The target is phosphoenolpyruvate--glycerone phosphotransferase from Vibrionaceae.

Target sequence: MNNPISLVIVSHSRLVAQGVADMATQIVTDAVPIAWTGGASDGQLGCNADAIYDAITSVWSPAGVAIFVDMGSTELNSEVAIDMLSPEKAKVVRIIDAPLVEGVIVASYKAVAGGSLKQVELAANELNHAGG

Starting nanobody, numbered sequentially along the chain: ELQLVESGGGLVQAGGSLTVSCAASGRTSNIGAMGWSRQAPGKERELVAGITFNGKTKYADSVKGRFTISRDNAKNTLYLQMNSLKPEDTAMYYCAASYEVSGDLLERDGYNYWGQGTQVTVSG

Structure prediction before any mutation:
């Protein structure tokens, strides 16, 4: 396996983010780095840009980082976190427009098969059209 | 199945130093994060240090500057070097690991595998 892309999973709920990460890990096993974050510092629903930044930097890869978000402020805070990266690192980090769970599942299969960031993004984006 | 076994605990005088170790065995490929937690009598377990597979570290404020976490990926061994020990560092020290990396390395729920612990006692 060459240098694989990495996945970052962001949700308002800690348990949702961790659960989706568990599903992805069972698909990719030892091939694809996975990070997750979710919830406010007090354990309630929320989102923390600093934690997203830490998740990104913990698994950053020159091959790319695909970020999956559930809704609303998780996307905005992910954009803030990307802006905290150096321009060199940020240019290979993408927030993927896809449903969180299904998008991560599709991305996991593509990534473990050696898919590029662009291939992963394309496959996950197709889910938005299938739902109609 | 990933298994973690701590060693190196013991009795040490205040101001002294001690290193604890954790040997990982079983399915050790691609452990994304490892950490050290501690539990003092009457207190909840707290993470004091964490480290990712690519070397990023985080420390609790209570130990920052005194403790150093490191891992030897070839030996699948995690270390915690503890310097300038204080009586309040007395605790059972637990090794932790996860294949996924939590965005907060000091979050207990981010670790799925735990060792049995090694006792560190700091006498004044």
């Amino acid at each position: 396996m060459n240098n694989p892309i990495s996945l970052v999973i962001v949700s308002h709920s800690r348990l949702v983010a961790q659960g989706v990460a568990d599903m992805a890990t069972q698909i990719v096993t030892d091939a694809v780095p996975i990070a997750w974050t979710g919830g406010a510092s007090d354990g309630q629903l929320g989102c923390n840009a600093d934690a997203i930044y830490d998740a990104i930097t913990s698994v950053w890869s020159p091959a790319g980082v695909a970020i999956f978000v559930d809704m609303g402020s998780t996307e905005l805070n992910s954009e803030v976190a990307i802006d905290m990266l150096s321009p060199e690192k940020a240019k290979v980090v993408r927030i993927i427009d896809a449903p969180l769970v299904e998008g991560v599942i599709v991305a996991s299969y593509k990534a473990v098969a050696g898919g590029s960031l662009k291939q992963v993004e394309l496959a996950a984006n197709e889910l938005n059209h299938a739902g109609g | 199945e990933l298994q973690l076994v701590e060693s190196g605990g013991g009795l040490v005088q205040a101001g002294g130093s001690l290193t604890v170790s954790c040997a990982a065995s079983g399915r050790t490929s691609n452990i994304g994060a490892m950490g050290w937690s501690r539990q003092a009598p009457g207190k909840e377990r707290e993470l004091v240090a964490g480290i990712t597979f690519n070397g990023k570290t985080k420390y609790a404020d209570s130990v920052k500057g005194r403790f150093t976490i490191s891992r030897d990926n070839a030996k699948n061994t995690l270390y915690l070097q503890m310097n300038s020990l204080k009586p309040e560092d007395t605790a059972m020290y637990y090794c932790a690991a996860s294949y996924e990396v939590s965005g907060d390395l000091l979050e207990r729920d981010g670790y799925n595998y735990w060792g049995q612990g090694t006792q560190v006692t700091v006498s004044g």

All structures and changes in binding described here are computational predictions, and none has been confirmed by measurement.

The first design, Gly110Ile, is predicted to be strongly affinity-reducing. Gly110, in the binder's CDR3, only grazes the target's Gln18 and Trp36, and with isoleucine there the binder can no longer be placed reliably. The loop may need glycine's small size or backbone freedom.

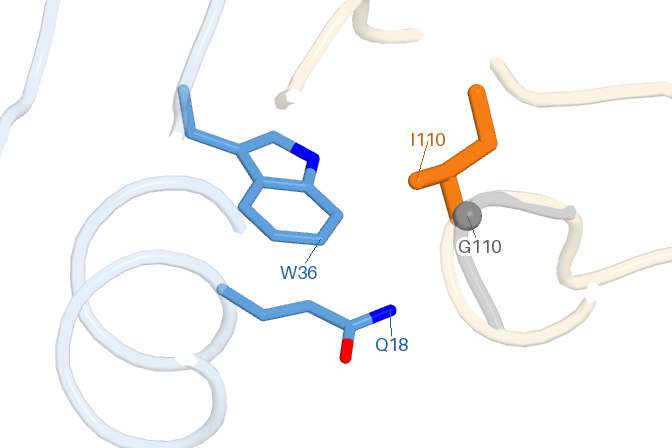
Gly110Ile laid onto the earlier design's pose, with the old residue in gray, the new one in orange and target Gln18 and Trp36 in blue. Only one of the repeated predictions is pictured each time, with dashes for its possible hydrogen bonds; the text counts only contacts that most of the models share.

With the starting design as the baseline, Glu100Leu sharply lowers predicted affinity. This CDR3 glutamate rests against the target's Ala21, Thr25 and Ile34 and hydrogen-bonds to Thr25. Leucine looks suited to that largely nonpolar patch, yet gives no dependable complex, perhaps because its forked side chain fits poorly or cannot hydrogen-bond.

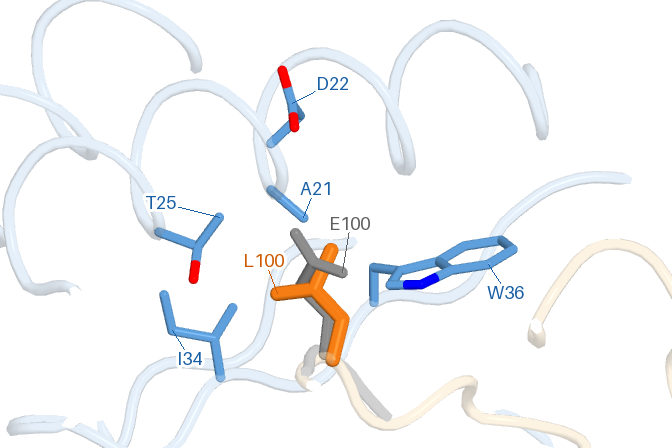
Glu100Leu beside target Ala21, Asp22, Thr25, Ile34 and Trp36.

Once Glu100Arg is made, the modelled interaction is badly undermined. Glu100 sits near the like-charged target Asp22, so a positive charge could in principle help, but no convincing binding mode emerges. Arginine may be too long for the space by target Ala21, Thr25 and Ile34.

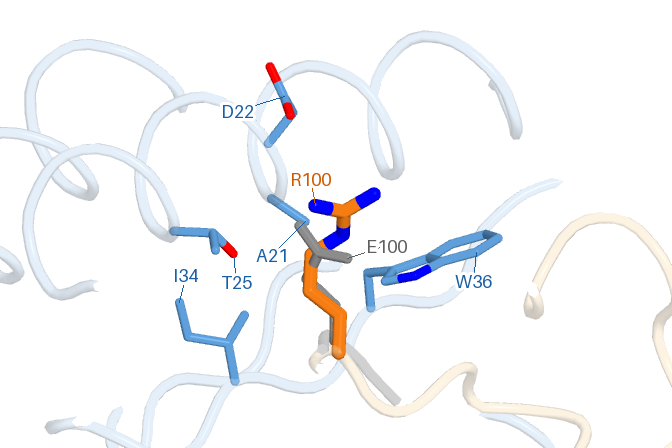
Glu100Arg with target Ala21, Asp22, Thr25, Ile34 and Trp36.

As for Ser102Tyr, predicted binding suffers greatly. The small CDR3 serine lies against the target's Trp36, while the tyrosine variant has no well-defined placement. There may be too little room for another aromatic ring.

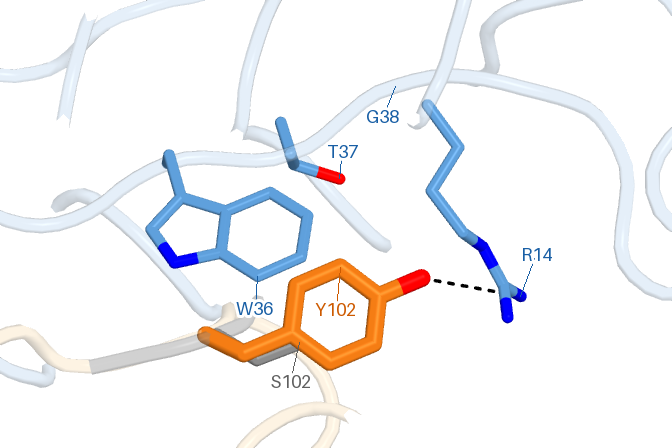
Ser102Tyr near target Arg14, Trp36, Thr37 and Gly38.

Introduced into this binder, Gly103Ser is a setback for predicted binding. Gly103 in CDR3 hydrogen-bonds backbone to backbone with the target's Trp36. Serine leaves the complex uncertain, which suggests that even a small side chain disturbs this close pairing.

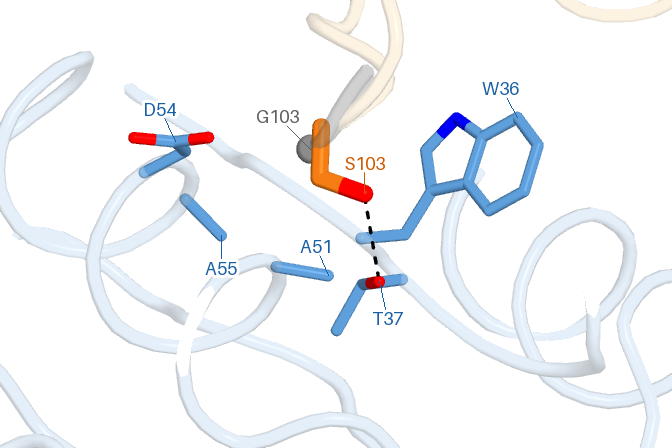
Gly103Ser among target Trp36, Thr37, Ala51, Asp54 and Ala55.

In silico, the Ser29Val variant's affinity declines steeply relative to the best design so far, still the starting one. The binder's Ser29, in CDR1, touches the target's Asp30 and hydrogen-bonds to it. Valine has no hydroxyl to offer a carboxylate, which may be why no reliable interface appears.

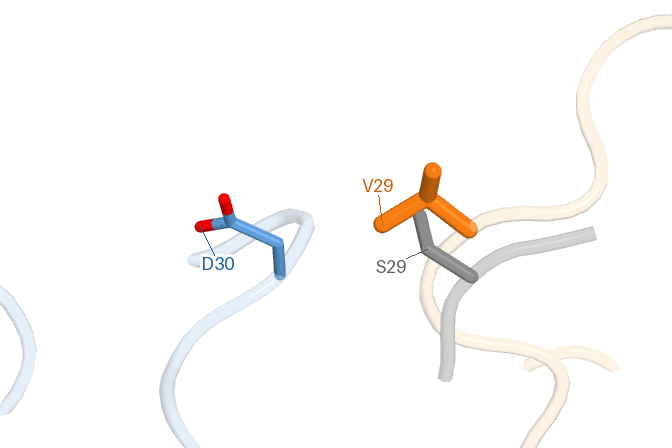
Ser29Val next to target Asp30.

Gly103Pro comes out as strongly affinity-reducing in the prediction. The bound arrangement is unresolved, but proline lacks a backbone NH and restricts the chain's shape. Either could spoil the pairing that glycine makes with the backbone of target Trp36.

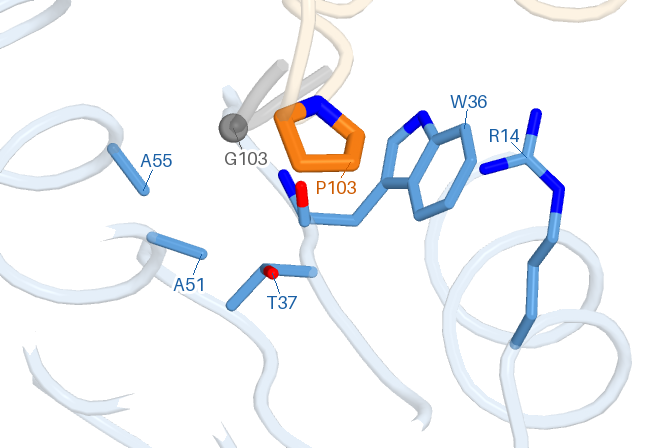
Gly103Pro with target Arg14, Trp36, Thr37, Ala51 and Ala55.

Against the best design so far, Gly103Glu greatly lowers computed affinity. Where glycine pairs with target Trp36, glutamate yields no trustworthy complex. It probably adds bulk and charge where the chains need to come close together.

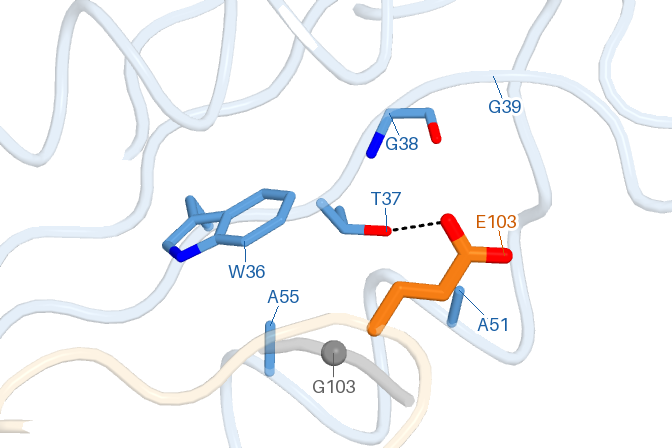
Gly103Glu near target Trp36 through Gly39, Ala51 and Ala55.

With Ser102Arg in place, the predicted interaction is severely weakened. Arginine can stack on tryptophan, but no credible arrangement replaces serine's contact with target Trp36. Together with the tyrosine result, this points to a size limit at binder position 102.

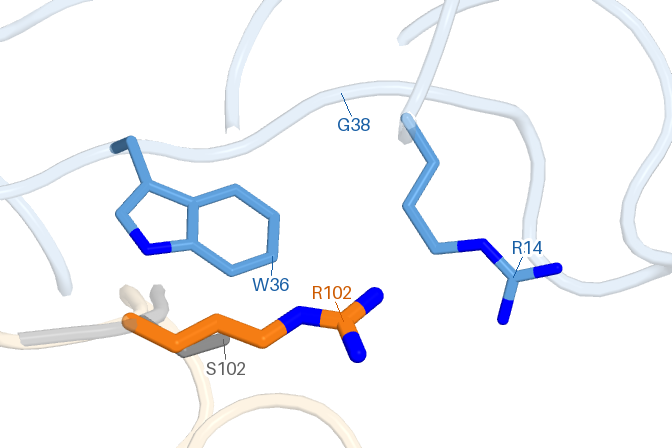
Ser102Arg beside target Arg14, Trp36 and Gly38.

In the case of Asn54Ser, modelled binding suffers heavily. The binder's Asn54, in CDR2, hydrogen-bonds to the backbone of target Ser58, and the variant cannot be positioned with any certainty. Serine is also polar but may be too short to reach.

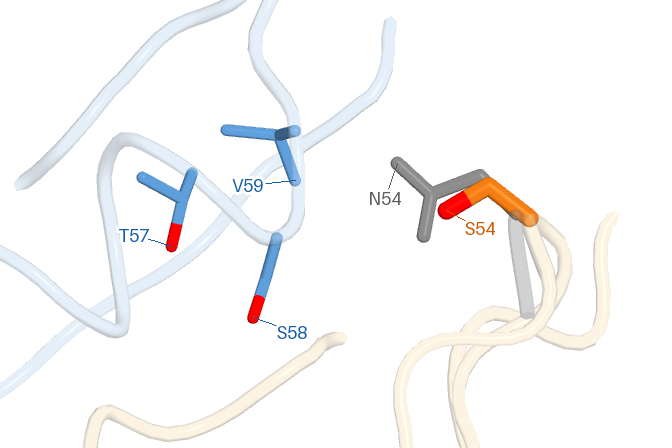
Asn54Ser laid onto the earlier design's pose, with target Thr57, Ser58 and Val59.

In this binder, Tyr99Ser is a major setback for predicted binding. Tyr99 in CDR3 only brushes the target's Thr25, so its contacts don't explain why the variant lacks a clear binding mode. The ring might support the loop from within the nanobody.

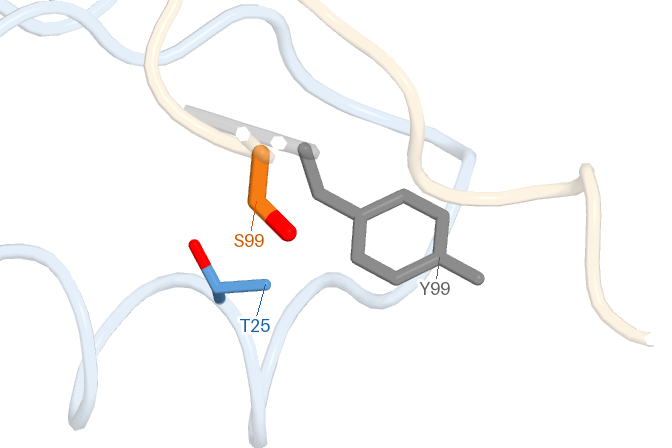
Tyr99Ser laid onto the earlier design's pose, with target Thr25.

The Ser29Tyr variant's computed affinity falls far below that of the best design so far. Tyrosine keeps a hydroxyl, but likely holds it too far out to reproduce serine's hydrogen bond to target Asp30. The modelled complex is too uncertain to show new contacts.

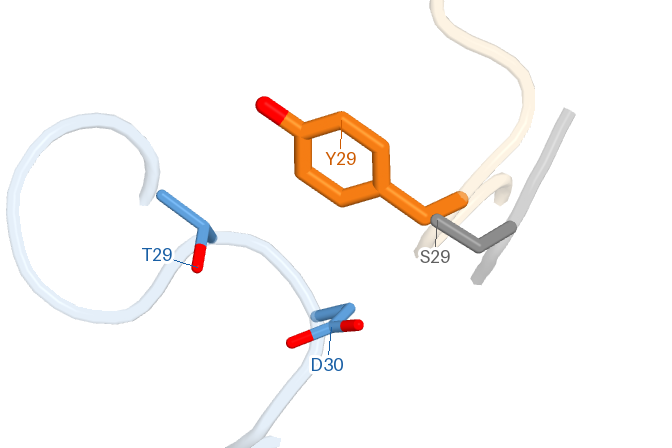
Ser29Tyr near target Thr29 and Asp30.

Asp109Glu is predicted to be affinity-enhancing. The CDR3 aspartate forms a salt bridge with the target's Arg14 and a backbone hydrogen bond to its Gln18. Glutamate keeps the hydrogen bond and lies against Arg14, though without the salt bridge. Its extra methylene may allow a more comfortable fit at the same charge, but the contacts alone don't account for the gain. This change is carried forward.

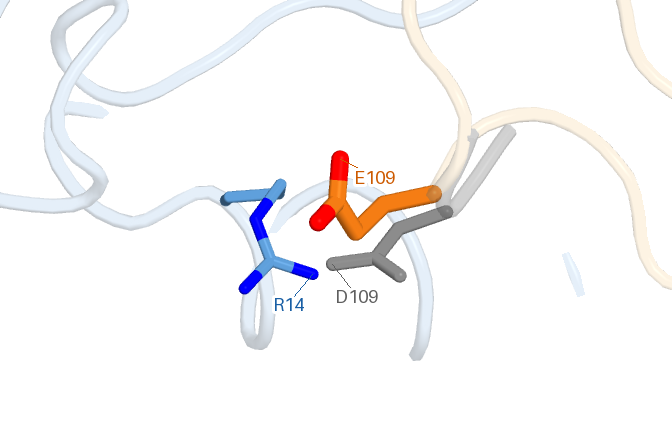
Asp109Glu next to target Arg14.

With the Asp109Glu design as the baseline, Asn30Gly raises predicted affinity. In that design, the binder's Asn30 in CDR1 touches target Thr29 and Asp30 and hydrogen-bonds to the Thr29 backbone. Glycine keeps only a glancing contact with Asp30, so the benefit is presumably indirect, perhaps from relieving strain in the loop. This change is also kept.

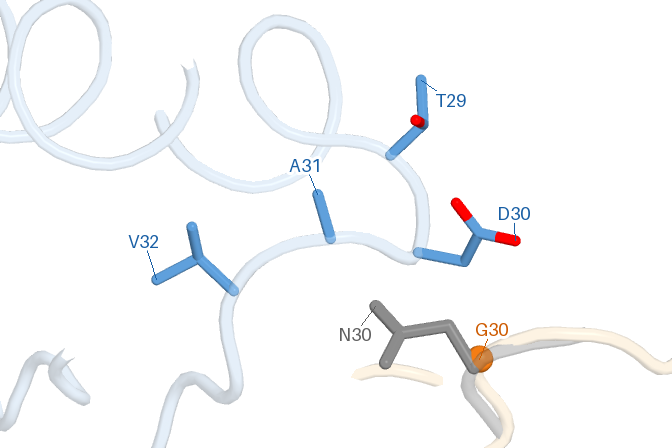
Asn30Gly with target Thr29, Asp30, Ala31 and Val32.

Once Gly103Ile is added to Asn30Gly/Asp109Glu, the modelled interaction is badly undermined. Glycine's backbone pairing with target Trp36 gives way to an ill-defined complex. Serine, proline, glutamate and isoleucine differ widely in chemistry, so the simplest reading is that this position needs to have no side chain.

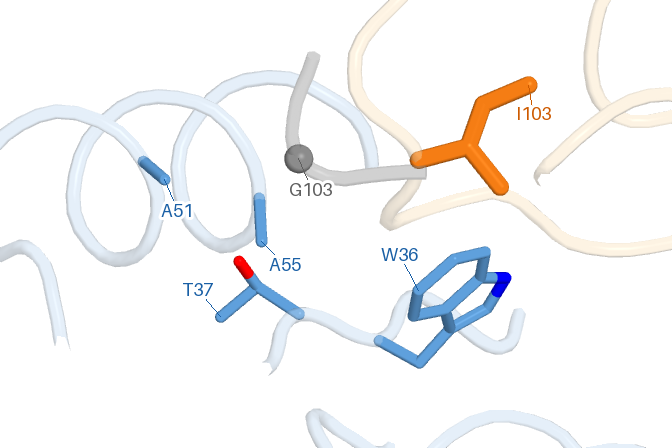
Gly103Ile laid onto the earlier design's pose, with target Trp36, Thr37, Ala51 and Ala55.

As for Ser29Arg, predicted binding suffers greatly. Arginine stays in contact with target Asp30 and replaces serine's hydrogen bond with a salt bridge, while binder Asn54 gains a hydrogen bond to the backbone of target Thr57. These contacts look favorable and don't explain the loss. Taken with valine and tyrosine, the result suggests that the position needs something both small and polar, and serine stays.

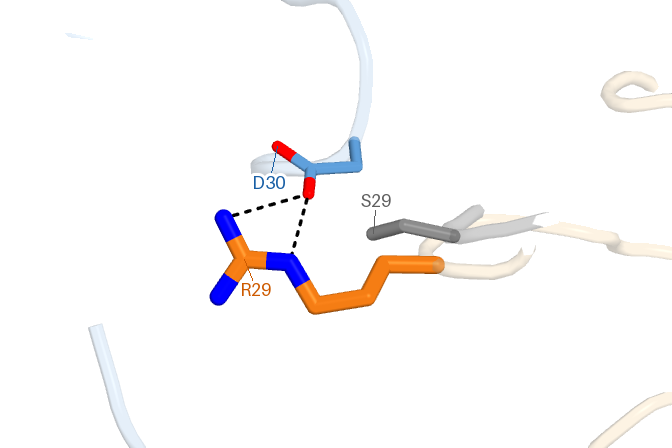
Ser29Arg beside target Asp30.

Introduced into the best design so far, Val101Phe is a large setback for computed binding. Val101 in CDR3 pairs its backbone with those of target Ile34 and Trp36 while nestling against Ala35, Ser58 and Val59. Phenylalanine gives no dependable placement, probably because its ring is too big for that space and pushes the backbones apart.

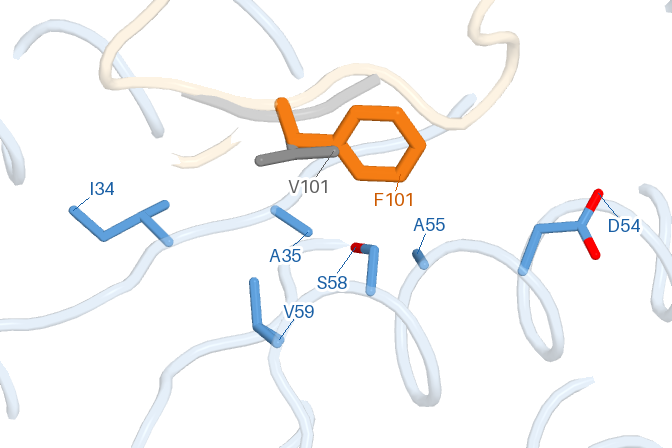
Val101Phe among target Ile34, Ala35, Asp54, Ala55, Ser58 and Val59.

In silico, the Glu100Thr variant's affinity improves over the best design so far. Threonine keeps glutamate's contacts with target Ala21, Thr25 and Ile34, hydrogen-bonds to Trp36 instead of Thr25, and removes the negative charge near Asp22. Leucine and arginine remove that charge too, so threonine's advantage probably also depends on its compact shape and its hydroxyl. The change is kept.

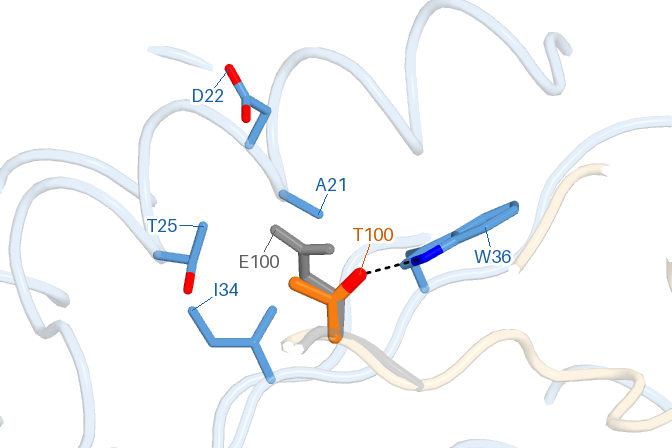
Glu100Thr with target Ala21, Asp22, Thr25, Ile34 and Trp36.

The best design overall is Asn30Gly/Glu100Thr/Asp109Glu, which has a confidently modelled interface and is predicted to bind far better than the starting nanobody.

Final sequence: ELQLVESGGGLVQAGGSLTVSCAASGRTSGIGAMGWSRQAPGKERELVAGITFNGKTKYADSVKGRFTISRDNAKNTLYLQMNSLKPEDTAMYYCAASYTVSGDLLEREGYNYWGQGTQVTVSG

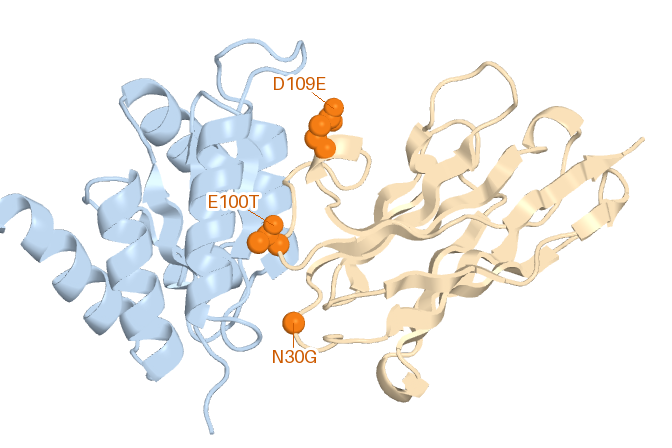
The whole final complex, with the target in pale blue, the binder in pale orange and Asn30Gly/Glu100Thr/Asp109Glu as orange spheres.

Against this target, the predictions favor a CDR3 that runs closely alongside the strand from Ile34 to Trp36. The binder's Val101 and Gly103 supply the backbone hydrogen bonds, and the whole stretch does best with compact residues: threonine at 100, valine at 101, serine at 102 and glycine at 103. Further along, the acidic Glu107 forms a salt bridge with target Arg14, and glutamate is preferred to aspartate at 109, against the same arginine.

In CDR1, the predictions favor a small hydrogen-bonding serine at 29, facing target Asp30, followed by glycine. In CDR2, they favor Asn54 over serine for reaching the backbone of target Ser58. Binder Thr52 also touches Ser58, Phe53 covers target Pro33 and Val59, and Lys56 forms a salt bridge with target Asp54, although no design tests alternatives at these positions or at Glu107.

The changes to avoid are added bulk at binder positions 29 and 101 to 103, and leucine or arginine at 100. An opposite charge near the target's Asp22 or Asp30 is not enough to improve predicted binding, at least when arginine supplies it. Binder Tyr99 and Gly110 are also best retained, since the replacement tried at each is predicted to be very costly even though both hardly reach the target.